The target was S-adenosylmethionine decarboxylase from Hyphomicrobiales.

Target sequence: MKFVNEGEFRVRQLFVDAYGCNMDLSDVDKIAAVAERGILSVGAQIRNRATEYFQPHGATIVYILAESHVIITTWPEYKYAAIDVLLCNLSMDPRRVSEEVIKLLSPSDINEQLIDRLIYTEGQNLESSQKMFEGAAE

Starting nanobody, numbered sequentially along the chain: QVQLQESGGGLVQAGGSLRLSCAASGYTISSDSVGWYRQAPGKEREFVAAIGSDDGTDYADSVKGRFTISRDNAKNTVYLQMNSLKPEDTAVYYCAAIKTDPDFGQYWGQGTQVTVSS

All structures and effects on binding reported here came from computational prediction rather than laboratory measurement.

The first candidate carried V34W+T57W, and its predicted binding deteriorated relative to the starting design, the initial reference. Binder Val34 in CDR1 had only grazed target Leu40, as Thr57 in CDR2 had grazed target Arg37. Neither tryptophan reached further, so the added bulk brought no new packing.

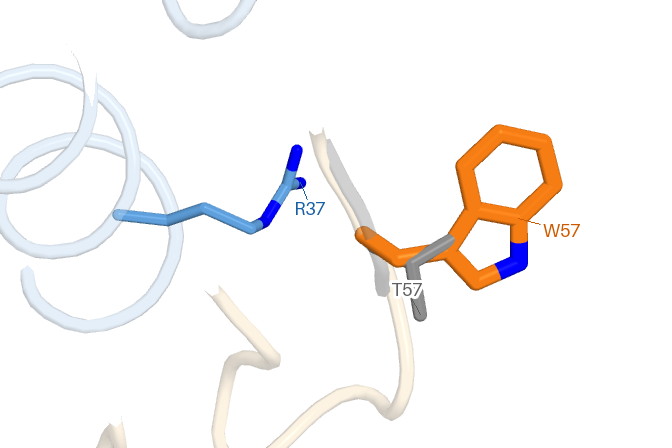
T57W beside target Arg37, with the old side chain gray, the new one orange and target residues blue. The close-ups each come from a single predicted structure, whose polar contacts are dashed; a bond that most other predictions lack is treated as absent in the text.

When G56P+F104Y was modelled, the complex was severely destabilized, with no reliable binding orientation. The backbone of CDR2 Gly56 had hydrogen-bonded to target Arg37, while CDR3 Phe104 had rested against target Ile46, Asn48 and Arg49. Proline restricts the backbone and tyrosine adds a hydroxyl, and either could have been disruptive.

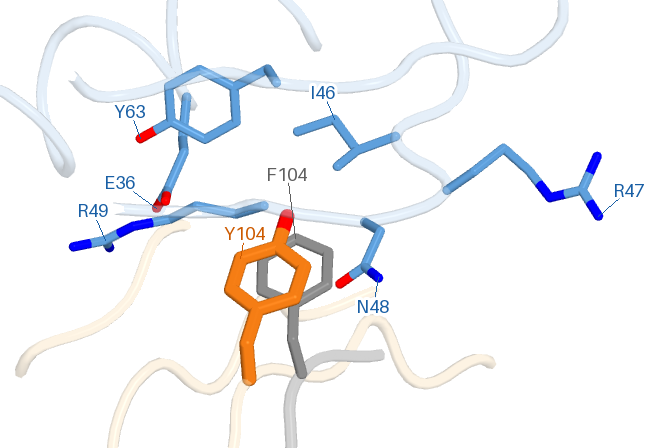
F104Y with target Ile46, Arg47, Asn48, Arg49 and Tyr63.

The model indicated that D58F weakened the interface and left the binder's placement uncertain. Asp58 in CDR2 had lain against target Arg37 and formed a salt bridge with target Arg96. A large, uncharged ring probably suited this polar patch poorly.

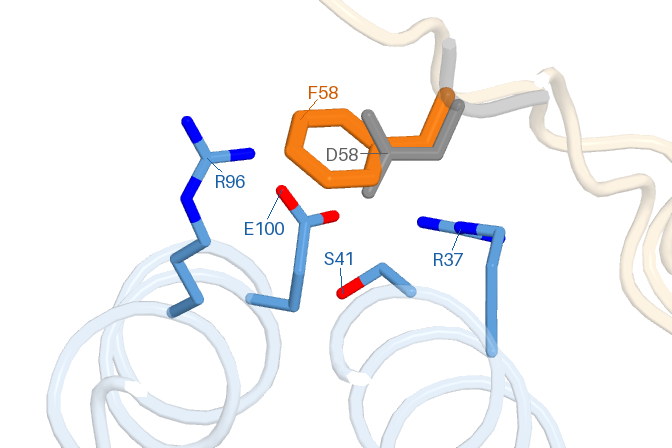
D58F with target Arg37, Ser41, Arg96 and Glu100.

D101T+Q106M, both in CDR3, was predicted to give a tighter binder and became the reference. Binder position 101 had no stable contact before or after. Gln106 had hydrogen-bonded to the backbone of target Ile46, whereas Met106 lay against target Gln45 and Ile46. Binder Phe104 also reached target Tyr63, although binder Asp54 lost its salt bridge to target Arg37. Nonpolar packing by methionine was a plausible explanation, but neither substitution was examined alone.

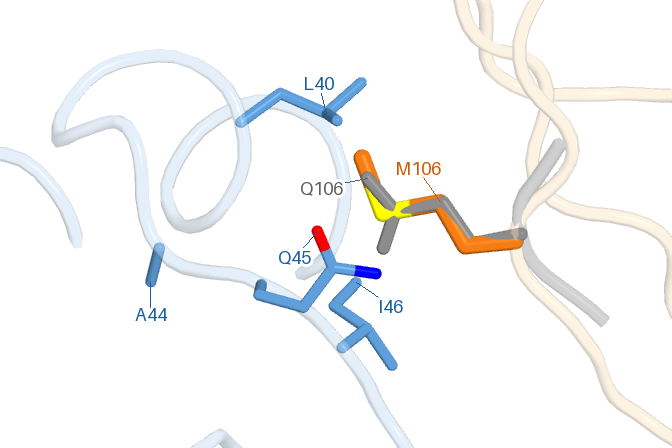
Q106M with target Leu40, Ala44, Gln45 and Ile46.

For A50F+M106L, predicted binding deteriorated sharply, and no dependable arrangement of the complex emerged. Ala50 in CDR2 had sat against target Leu40, where a phenyl ring may have lacked room. Equally, branched leucine may have failed to follow the flexible Met106 along target Gln45 and Ile46.

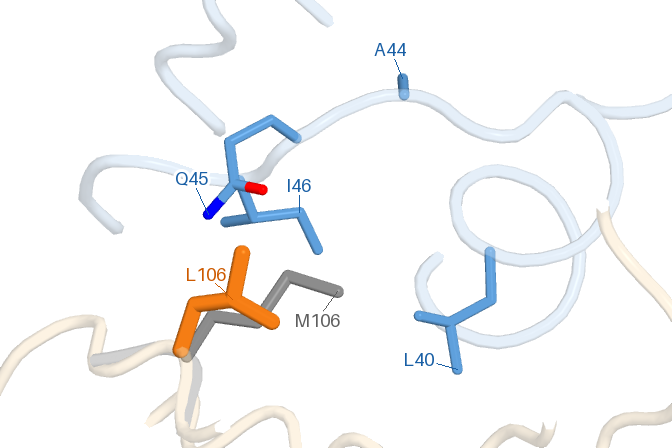
M106L, laid onto the reference's pose, with target Leu40, Ala44, Gln45 and Ile46.

When T57V was modelled, the complex was essentially unaffected, and the reference was retained. Binder Thr57 now made a backbone hydrogen bond to target Arg37, which valine only brushed. Binder Phe104 also lost target Tyr63, and Met106 lost target Ile46, suggesting that these contacts contributed little or varied between predictions.

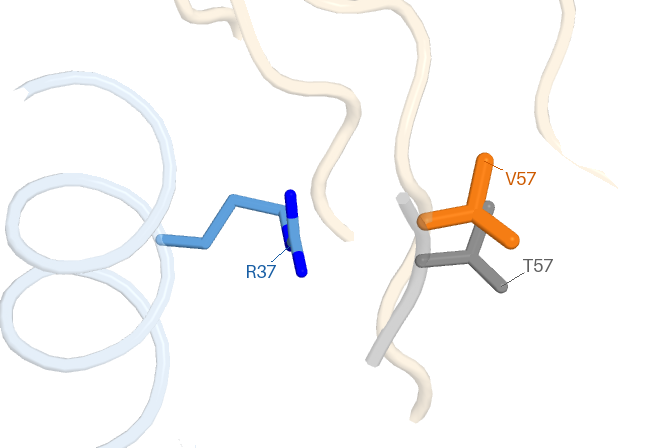
T57V beside target Arg37.

According to the model, I29F left the interface about as strong as before, and it was not adopted. Neither residue at this CDR1 position engaged the target consistently. Elsewhere, binder Tyr37 stopped packing against target Leu40, and the Thr57 hydrogen bond and Phe104 contact with target Tyr63 lapsed, without evident cost.

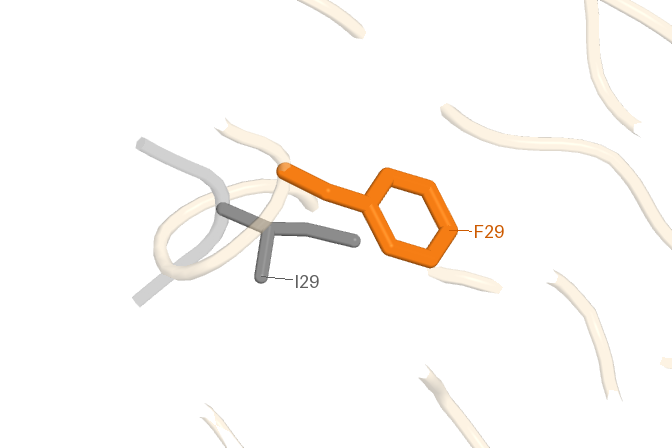
I29F, with no target residue close enough to be drawn.

G52R was predicted to make a much looser binder, which the model could not place reliably. Gly52 in CDR2 had lain at the edge of contact with target Ala33 and Arg37. Arginine probably crowded this helix and brought a positive charge close to that of Arg37.

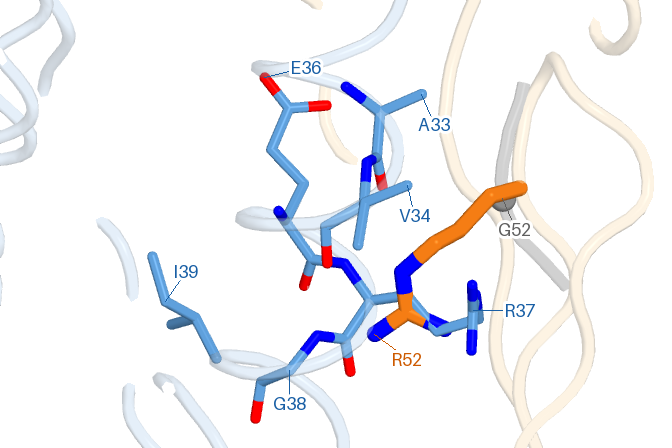
G52R, laid onto the reference's pose, with target Ala33, Val34, Glu36 and Arg37.

With G56D+M106Q, predicted binding fell steeply and the binding orientation became uncertain. The pair altered the glycine whose backbone bonded to target Arg37 and removed the methionine lying on target Gln45 and Ile46. Because the starting design had accommodated Gln106, suspicion fell more on Asp56, perhaps because the loop needed glycine's flexibility.

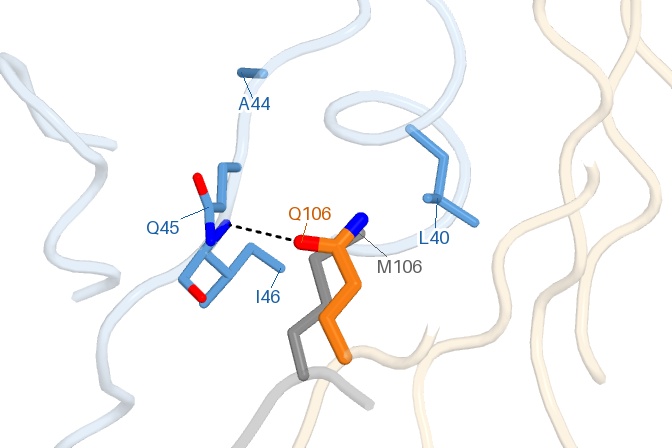
M106Q with target Leu40, Ala44, Gln45 and Ile46.

When I98V was modelled, the complex was stabilized, and this candidate became the reference. In CDR3, valine kept isoleucine's contacts with target Glu36, Leu40 and Ile46. Binder Ser33 gained packing against target Glu36, and Met106 against target Leu40, while Tyr37 lost its packing on Leu40 and Phe104 lost target Tyr63. The shorter side chain may have let its neighbours settle closer to the helix.

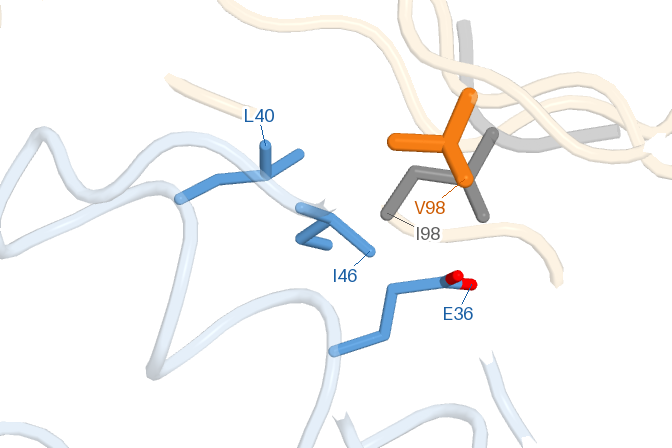
I98V with target Glu36, Leu40 and Ile46.

The model indicated that S33G+V34I, both in CDR1, greatly weakened the interface, leaving no trustworthy structure of the complex. Binder Ser33 had both touched and hydrogen-bonded to target Glu36, whereas binder Val34 had only skimmed target Leu40. Loss of the serine hydroxyl was the likelier cause, although isoleucine could also have disturbed the loop.

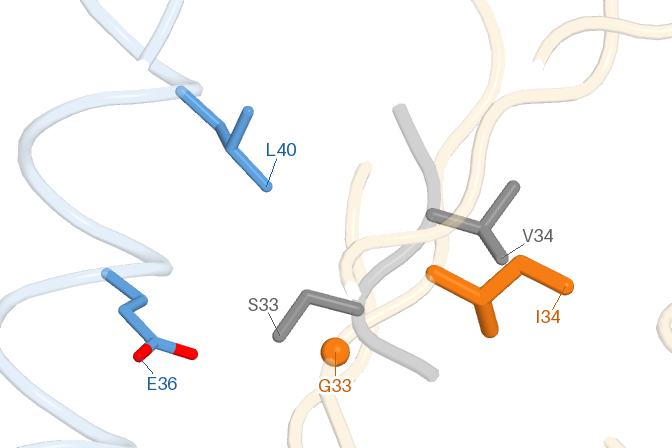
S33G+V34I with target Glu36 and Leu40.

A50V+D58T, both in CDR2, was expected to bind more tightly and became the reference. Val50 kept alanine's contact with target Leu40 and added target Arg37. Asp58 had packed against target Arg37 and Ser41 and paired with Arg96, but had also sat near the like-charged Glu100. Thr58 instead hydrogen-bonded to Arg37, while the bond from binder Gly56 disappeared. Fuller packing, relief of repulsion or both may have outweighed the lost salt bridge.

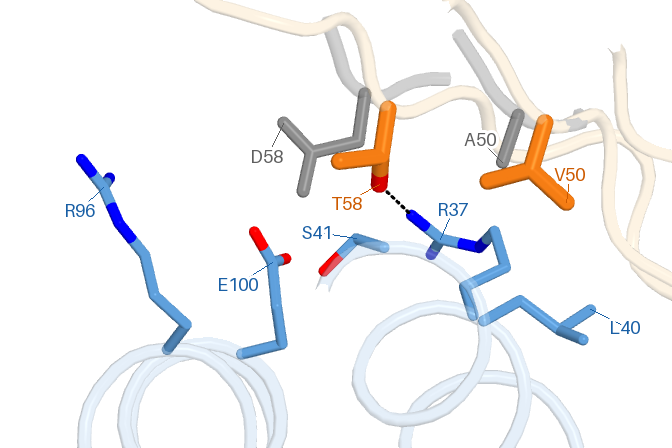
A50V+D58T with target Arg37, Leu40, Ser41, Arg96 and Glu100.

For G52R+G105T, predicted binding deteriorated markedly, with no well-defined placement of the binder. Gly52 had only grazed target Arg37, as CDR3 Gly105 had grazed target Ile46. Since G52R had been similarly damaging alone, it could account for the result, leaving the effect of threonine unknown.

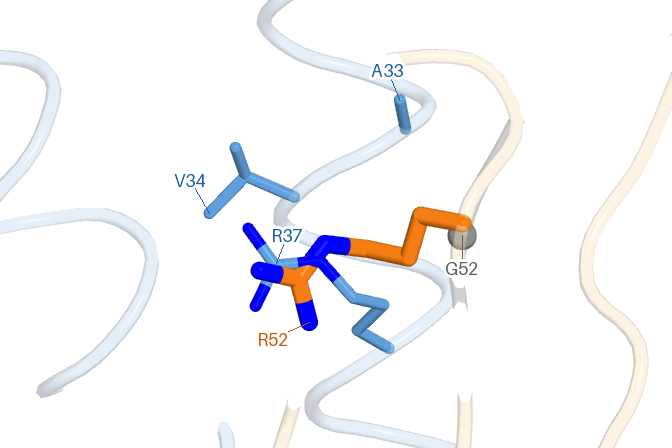
G52R, laid onto the reference's pose, with target Ala33, Val34 and Arg37.

When F104E was modelled, the complex was destabilized. Binder Phe104 had covered the target strand and its adjoining loop from Ile46 to Arg49, whereas glutamate made only marginal contact with Arg47. No salt bridge formed despite the nearby arginines, and renewed packing of binder Val98 on target Ile46 did not compensate. This surface appeared to reward a broad ring over a complementary charge.

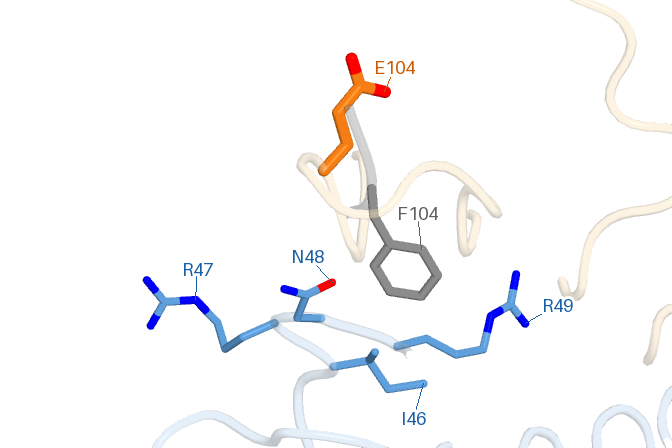
F104E with target Ile46, Arg47, Asn48 and Arg49.

According to the model, T58A+F104N weakened the interface substantially. Binder Ala58 touched target Arg37 but could not supply threonine's hydrogen bond. Asn104 lay against target Asn48 and Arg49, bonding to the former and to the backbone of the latter, but abandoned Ile46 and Arg47. Binder Ser33 and Val98 also stopped packing on target Glu36, although Val98 regained Ile46. The new hydrogen bonds apparently did not offset these combined losses.

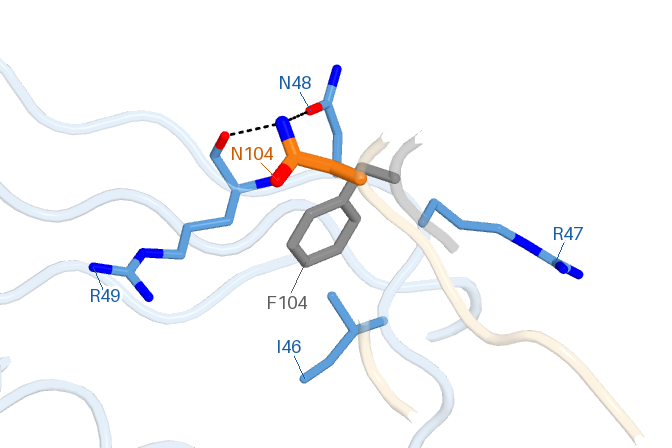
F104N with target Ile46, Arg47, Asn48 and Arg49.

T101Y was predicted to make the binder neither tighter nor looser, and the reference stood. Like aspartate and threonine before it, tyrosine at this CDR3 position found no lasting contact with the target.

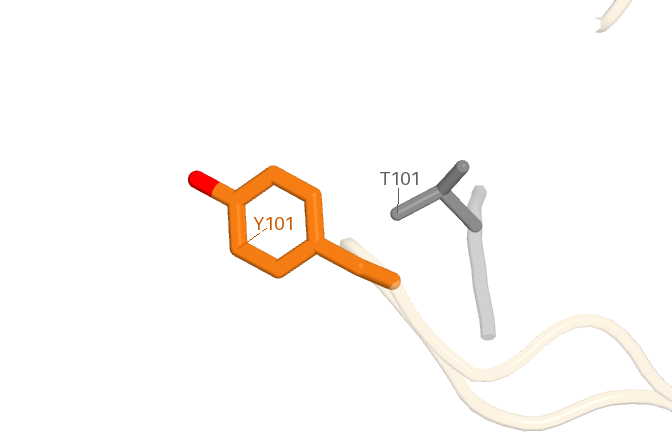
T101Y, with no target residue near enough to be drawn.

The best design therefore carried A50V+D58T+I98V+D101T+Q106M. It was predicted to bind far better than the starting nanobody, through a confidently modelled interface.

Final sequence: QVQLQESGGGLVQAGGSLRLSCAASGYTISSDSVGWYRQAPGKEREFVAVIGSDDGTTYADSVKGRFTISRDNAKNTVYLQMNSLKPEDTAVYYCAAVKTTPDFGMYWGQGTQVTVSS

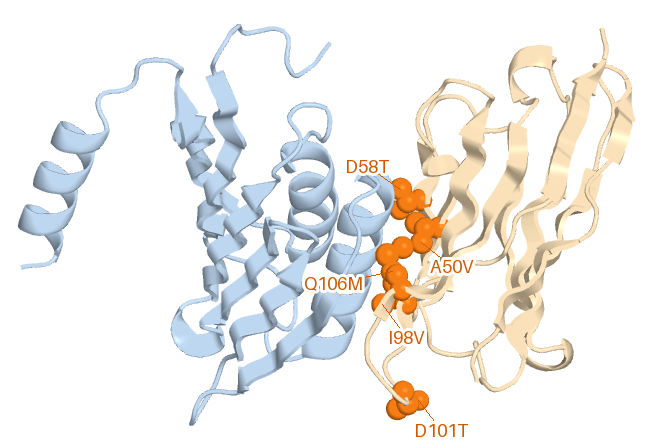
The whole final complex, with the target pale blue, the binder pale orange and side chains differing from the start as orange spheres.

Overall, the predictions favored close nonpolar packing around target Leu40. The binder supplied this through framework Phe47, compact valines at positions 50 and 98, and Met106, which extended to target Gln45 and Ile46. Framework Tyr37 hydrogen-bonded to the backbone of Leu40, and the ring of Phe104 covered target Ile46 to Arg49. Around this core, the favored design offered short polar side chains: binder Ser33 for target Glu36, Thr58 for target Arg37, Asp54 for target Lys30 and Arg37, and framework Asp61 for target Arg96.

The predictions argued against arginine at binder position 52, phenylalanine at 58 and glutamate at 104. Less conclusively, because the substitutions came in pairs, they disfavored replacing Gly56 or Ser33, placing a ring at 50, or exchanging Phe104 for tyrosine or asparagine. Larger side chains at positions 29 and 101, which made no lasting contact with the target, brought no predicted benefit.